Scientist: The target is the STAS-like domain-containing protein from Bacteroides caecigallinarum.

Target sequence: YKPMKTIKISDYVSLNQAATVDEGQKIYDLIIQYLQNKEEVELDFSDITVITTAFLNIAIGCLYENYTSEELNEYIKFSNLLPGKKERIAMVAENAKIFYSEKKNLFENNVDNAIYGGKNL

Starting minibinder: MSLKKLRPVLYFFLYMLLSNIKDYGSEEEIYKYAQEAVKNANKEKIEEVLKVVEEFEIKGDEGDPEELEKLLAKIISILRR

Structure prediction before any mutation:
Amino acid sequence: YKPMKTIKISDYVSLNQAATVDEGQKIYDLIIQYLQNKEEVELDFSDITVITTAFLNIAIGCLYENYTSEELNEYIKFSNLLPGKKERIAMVAENAKIFYSEKKNLFENNVDNAIYGGKNL
Amino acid sequence: MSLKKLRPVLYFFLYMLLSNIKDYGSEEEIYKYAQEAVKNANKEKIEEVLKVVEEFEIKGDEGDPEELEKLLAKIISILRR
């Protein structure tokens, strides 16, 4: 038996608050490494006092662009979540799943046609 | 962070925010409004909006209808500039 690898969220955030898009991006990038290697990973929320949807939509929600619910449920485990935080994560996951299955194409088409700030340098 | 990732995240915030504002509309109307608000937003505007959202959620004012309406007004102001 070998233990599952663990990401302790408090090691990557300020003030035990999983709060920002940038903090969420760091966690997303770590999760992707495990998913690409087909390895299980535990997300350990010990000591976390605040979890925002800004953090969760990046860290978890964006995973649904390229991975199915079945894949994510197989590889990603959550631990030490208080009940109120568990519901927030579930809501973020459900909204992302619906978006990437049904609503993504409109936004991608509009981005392709939109004016962007970074033109030729 | 890429616009491809930022755009869905802004949509998720807008959809959730509008769903919590009393009498804003049906689920379909909220969906259409959120899509339209995001469809022409550039990366810089989306990043500015997300910073406002982060600050709001850290404060913990999600249960206050007046603060939700102020947040929506600020987001719309940024997106329509």

All structures and binding outcomes here are computed predictions, not assay measurements.

Binder E57 rests against target T52 and T53, hydrogen-bonding to T53 and the backbone of T53 and A54. Does the E57->L mutant show enhanced predicted affinity over the start?

Colleague: No, greatly diminished, and it has no reliable pose. Leucine's side chain cannot make those hydrogen bonds, which probably anchor the binder.

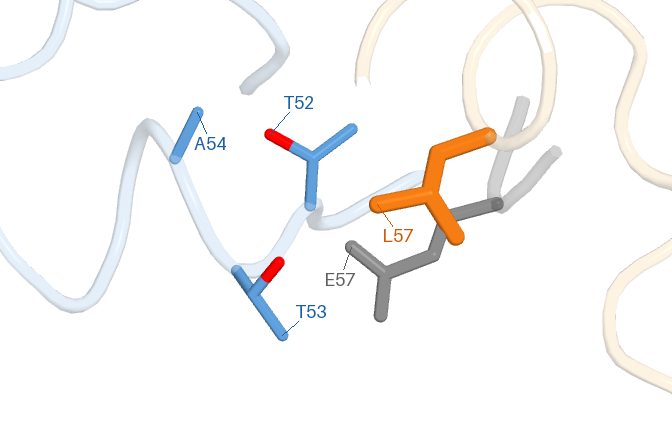
E57->L beside target T52, T53 and A54, with the old side chain gray, the new orange and target residues blue. In every panel, a dashed line is a polar contact in that particular model; the text counts only contacts that most of the models share.

Scientist: Binder V9 packs against target N57 and I58, F13 grazes target T53 and N57, and loop residue N42 has no steady contact. Should I expect V9->I + F13->L + N42->S to leave binding intact, or change it?

Colleague: Expect a large change for the worse. The binder cannot be placed confidently, and no single edit can be blamed.

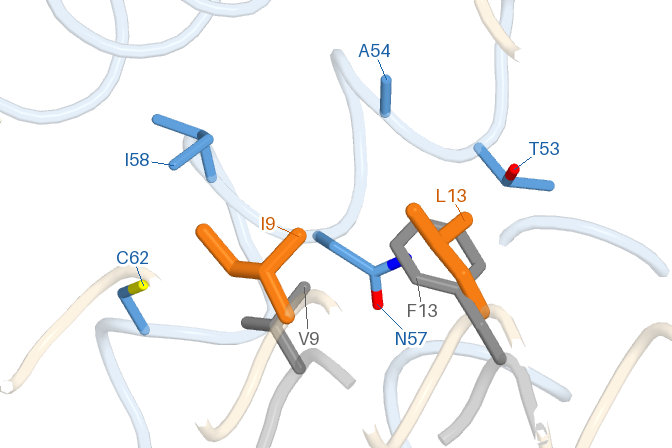
V9->I + F13->L with target T53, N57 and I58.

Scientist: If the current lead acquires only F13->K, at that lightly touching position, which direction would binding move?

Colleague: Sharply downward, the prediction says, again without a dependable pose. A charge may disrupt hydrophobic packing that supports helix 1.

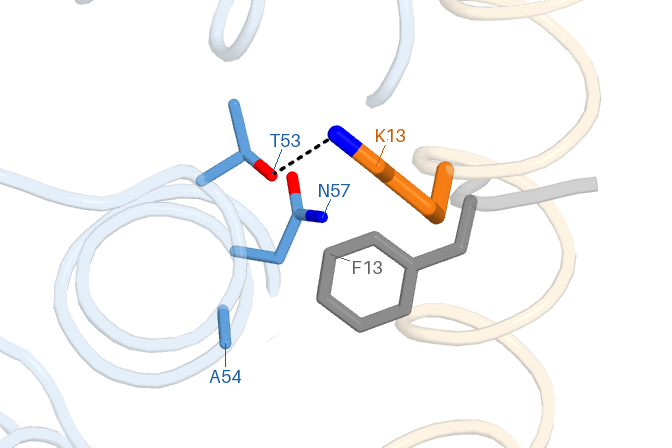
F13->K near target T53, A54 and N57.

Scientist: Binder K51, in helix 3, brushes target D22. Does K51->I enhance predicted affinity?

Colleague: No, it is comparable, so the start remains the current lead. Isoleucine makes no steady target contact, suggesting the charge pairing contributes little.

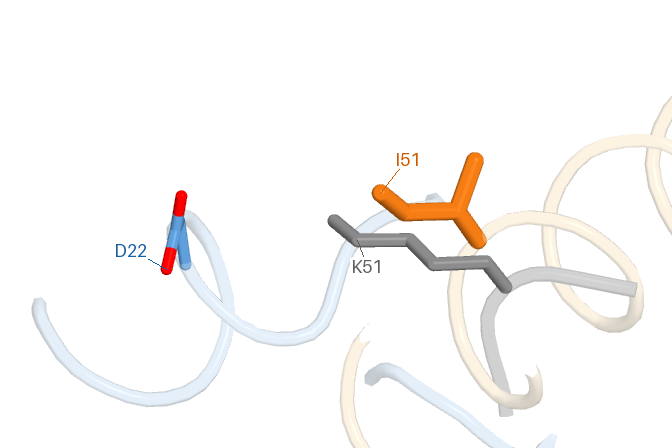
K51->I near target D22.

Scientist: Binder Y15, in helix 1, has no lasting target contact. Should I expect Y15->M to preserve binding or change it?

Colleague: Expect a change for the better, making this the current lead. M15 has no lasting contact either, and binder K5 stops packing against target I58. The contacts don't explain the gain.

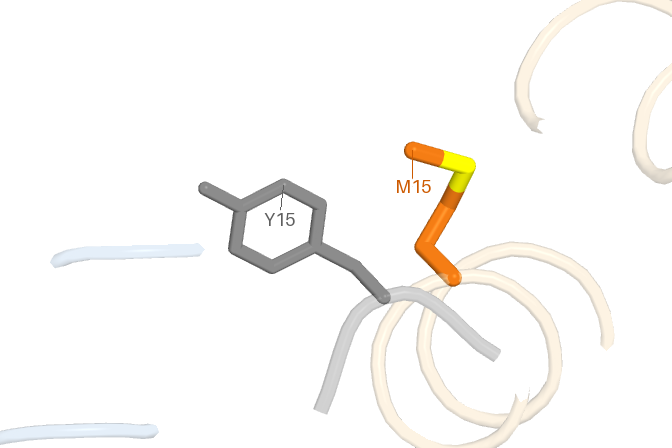
Y15->M, with no target residue close enough to draw.

Scientist: Binder L50, in helix 3, sits against target V21. Where would L50->N move binding?

Colleague: Far downward, as modelled. Asparagine only skims V21 and the pose shifts. Binder M15 gains target N95, but M1 loses target Q25 and I58, and Y11 loses target F107. A polar amide probably suits this hydrophobic spot poorly.

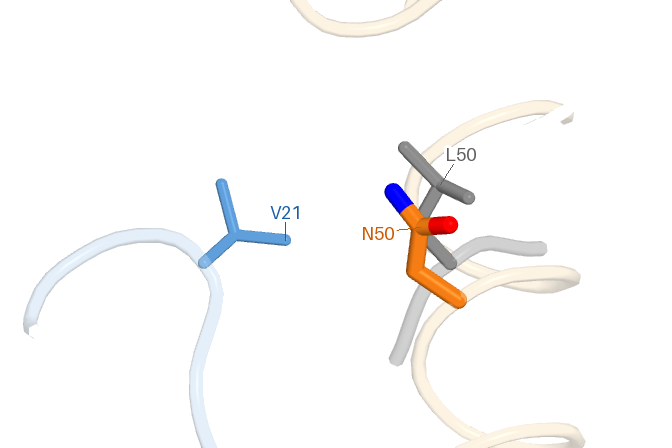
L50->N beside target V21.

Scientist: Binder L6, in helix 1, makes no steady target contact. Does L6->R improve predicted affinity over the current lead?

Colleague: No, it falls steeply, and no trustworthy pose emerges. Long, charged arginine may disturb the helix's packing or its approach to the target.

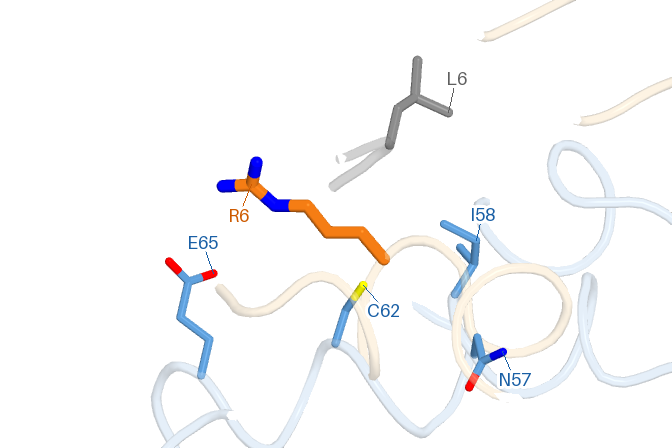
L6->R laid onto the earlier design's pose, near target N57, I58, C62 and E65.

Scientist: Binder F12 lies against target N57, A96 and F99, and Y31, in helix 2, against target K103. Should F12->L + Y31->K leave binding intact?

Colleague: Predicted binding improves, and both edits join the current lead. L12 keeps those partners and adds target N95, while K31 forms a salt bridge with target E102. Binder K4 loses its bridge to target E65, and Q35 loses target F107 and N110. Leucine's fit, the new charge pair or both may outweigh those losses.

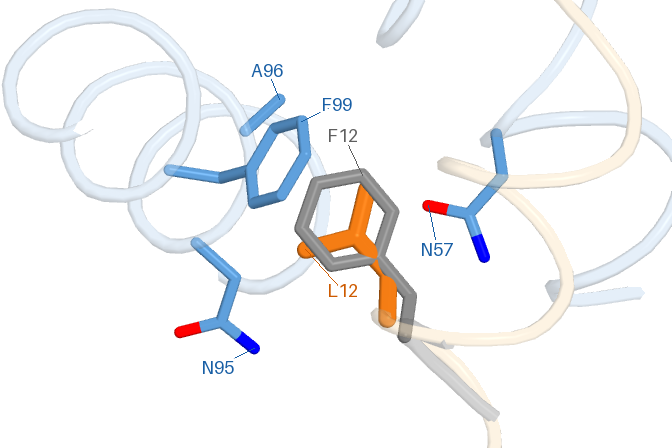
F12->L among target N57, N95, A96 and F99.

Scientist: In helix 3, binder I58 contacts target A19, while E44 and V49 have no steady target partners. Which way would E44->S + V49->A + I58->T move binding?

Colleague: Upward, by prediction, so all three carry forward. T58 lightly touches target Q17, A19, V50 and T52. The pose shifts, bringing binder L6 onto target V21 and taking L12 off target A96. Smaller side chains may let the binder settle better, but their contributions can't be separated.

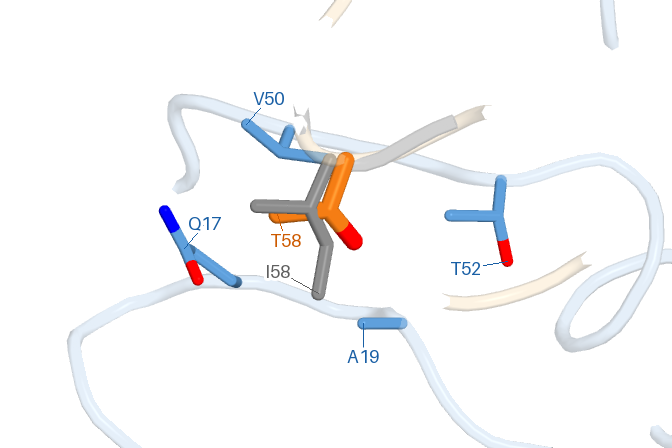
I58->T near target Q17, A19, V50 and T52.

Scientist: Binder P8, in helix 1, rests on target F99, and L50 now only grazes target V21. Does P8->T + L50->N enhance predicted affinity?

Colleague: No, it is diminished. Both contacts persist, so they don't explain the drop. The earlier result makes L50->N the likelier cause.

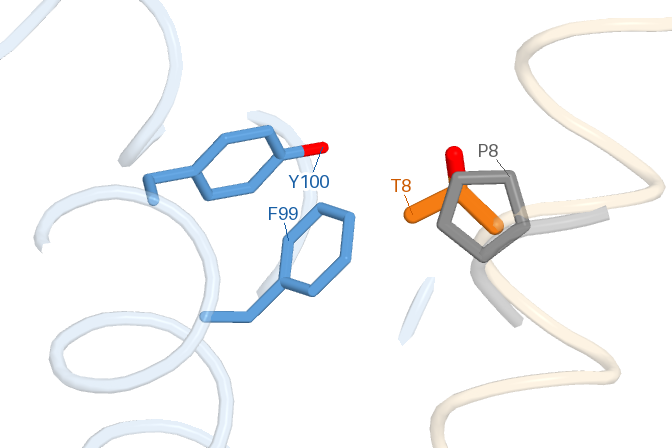
P8->T beside target F99 and Y100.

Scientist: Binder E54, in helix 3, packs against target T20 and hydrogen-bonds to the backbone of target V21. Should I expect E54->W to change binding?

Colleague: Yes, expect it to be much worse. Tryptophan lies against target A19 and T20 in a shifted pose, without the hydrogen bond. Bulk apparently cannot replace a carboxylate gripping the backbone.

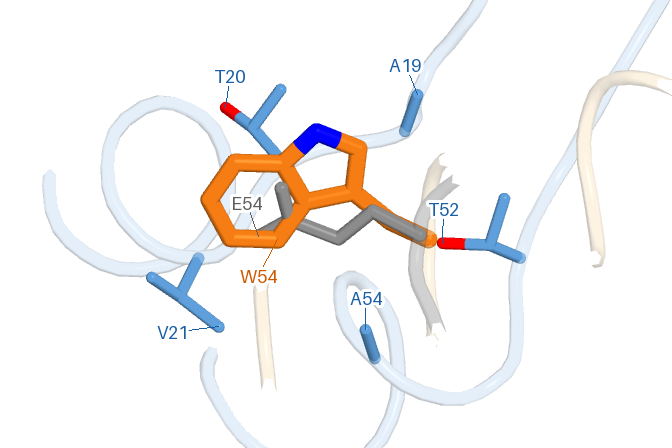
E54->W with target A19, T20 and V21.

Scientist: Binder V9 still contacts target N57 and I58, and F13 brushes target T53. If the current lead acquires V9->G + F13->Y, where does binding go?

Colleague: Far down, in the prediction. G9 scarcely reaches its partners, and Y13 only grazes target T53 and N57. Binder K5 trades its hydrogen bond to target Q25 for packing, L12 regains target A96, and L50 replaces L6 against target V21. Glycine probably leaves a gap and loosens the helix, though tyrosine may also cost something.

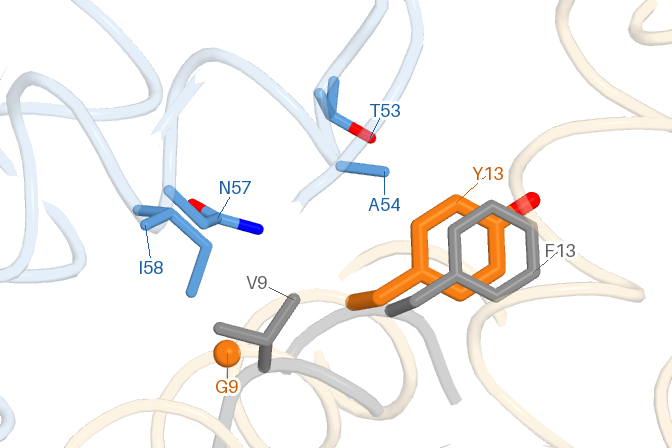
V9->G + F13->Y with target T53, A54, N57 and I58.

Scientist: Binder M16 sits against target T53 and M91, two helical turns beyond V9. Does V9->G + M16->G show enhanced predicted affinity?

Colleague: No, greatly diminished. G9 hardly meets target N57 and I58, G16 has no steady contact, and the pose shifts. Binder K5, L12 and L50 rearrange as in the previous mutant. Two glycines likely sacrifice both hydrophobic packing and helix stability.

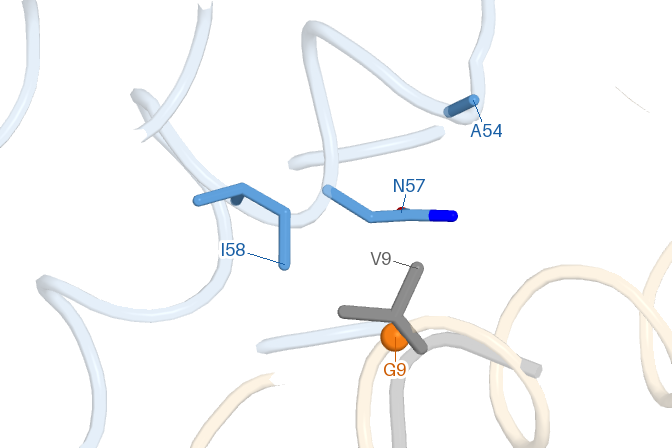
V9->G near target A54, N57 and I58.

Scientist: Binder Y11 leans on target F99, N42 has no steady contact, and L50 skims target V21. Should Y11->M + N42->P + L50->N leave binding intact?

Colleague: It is predicted to worsen greatly. M11 and N50 keep those contacts and P42 gains none, but binder K5 loses its hydrogen bond to target Q25. L50->N is again suspect, though losing the aromatic ring or stiffening the loop could contribute.

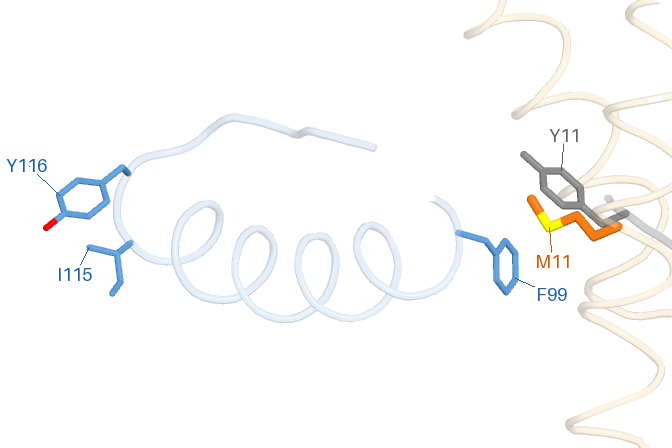
Y11->M with target F99, I115 and Y116.

Scientist: Binder F13 grazes target T53, while N40, in a loop, and S77, in helix 4, lack steady target contacts. Which direction would F13->Y + N40->K + S77->E take binding?

Colleague: Downward, as computed. The pose shifts, but these positions' contacts stay the same and offer no explanation. Tyrosine's hydroxyl may be unwelcome, although this mutant doesn't isolate it.

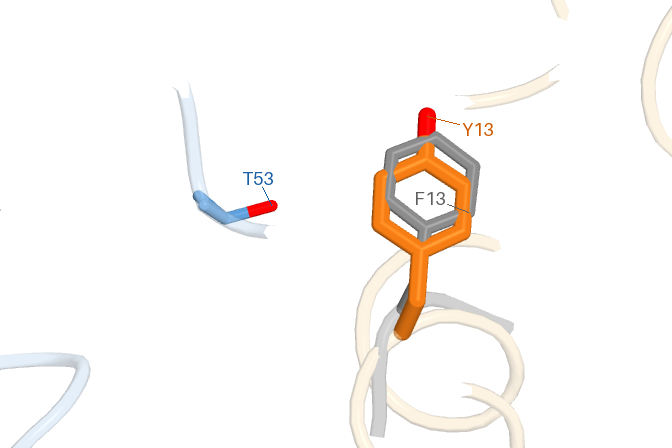
F13->Y beside target T53.

Scientist: Does P8->T alone, where the binder meets target F99, enhance predicted affinity?

Colleague: No, it is comparable, and the current lead stays. T8 keeps the F99 contact, though binder L12 loses target N95. Either small side chain seems adequate, which further implicates L50->N in the earlier pair.

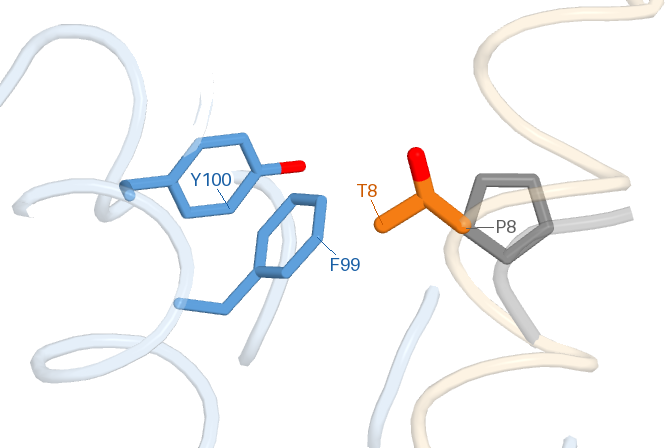
P8->T near target F99 and Y100.

Scientist: Should I expect P8->T + S77->E, pairing that F99 contact with the noncontacting helix 4 position, to leave binding intact or change it?

Colleague: Expect it to stay intact, with neither edit carried forward. T8 still meets F99 and adds a hydrogen bond to target Y116, while E77 makes no steady contact. The new bond may merely replace one to water.

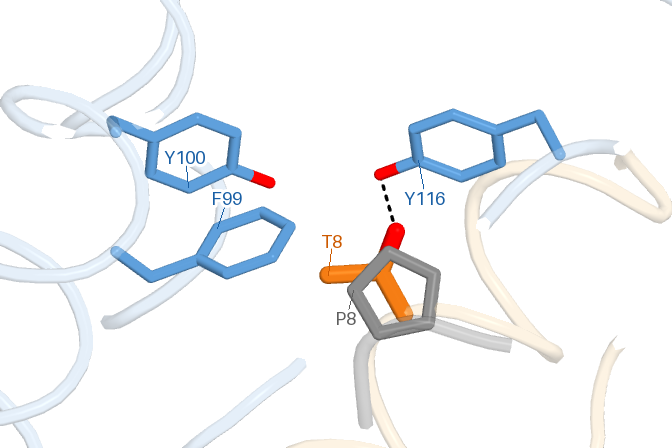
P8->T with target F99, Y100 and Y116.

Scientist: Which design is best overall?

Colleague: The current lead, carrying F12->L + Y15->M + Y31->K + E44->S + V49->A + I58->T. It is predicted to bind far better than the start, with a confidently modelled interface.

Final sequence: MSLKKLRPVLYLFLMMLLSNIKDYGSEEEIKKYAQEAVKNANKSKIEEALKVVEEFETKGDEGDPEELEKLLAKIISILRR

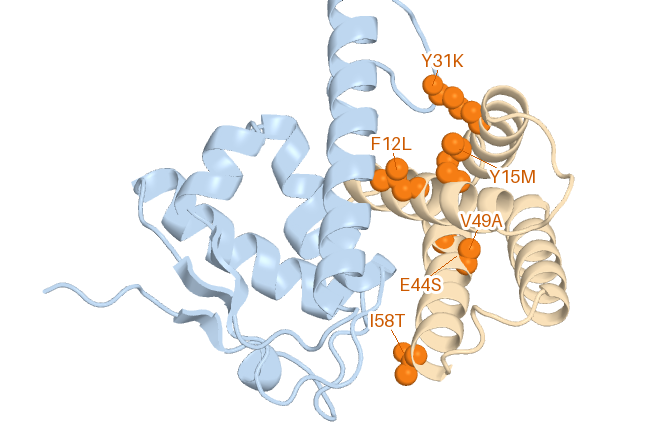
The final complex, with the target pale blue, the binder pale orange and side chains that differ from the start as orange spheres.

Scientist: What does this target want from a binder?

Colleague: The predictions favor two glutamates holding the target's backbone: E54 at target V21, and E57 at target T53 and A54. They also favor a hydrophobic face on helix 1, with M1 and L6 on target V21, V9 on target N57 and I58, Y11 and L12 on target F99, and M16 on target T53 and M91. Binder position 8 accepts proline or threonine.

Polar contacts surround that face. Binder K5 hydrogen-bonds to target Q25, and in the final model binder K4, K31 and E62 form salt bridges with target E65, E102 and R88 respectively, though the K4 bridge comes and goes.

The predictions also favor keeping binder F13 and L50, despite their light target contact. They disfavor hydrophobic replacements for the two anchoring glutamates, positive charge at binder positions 6 and 13, asparagine at 50, and glycines along the binding face of helix 1.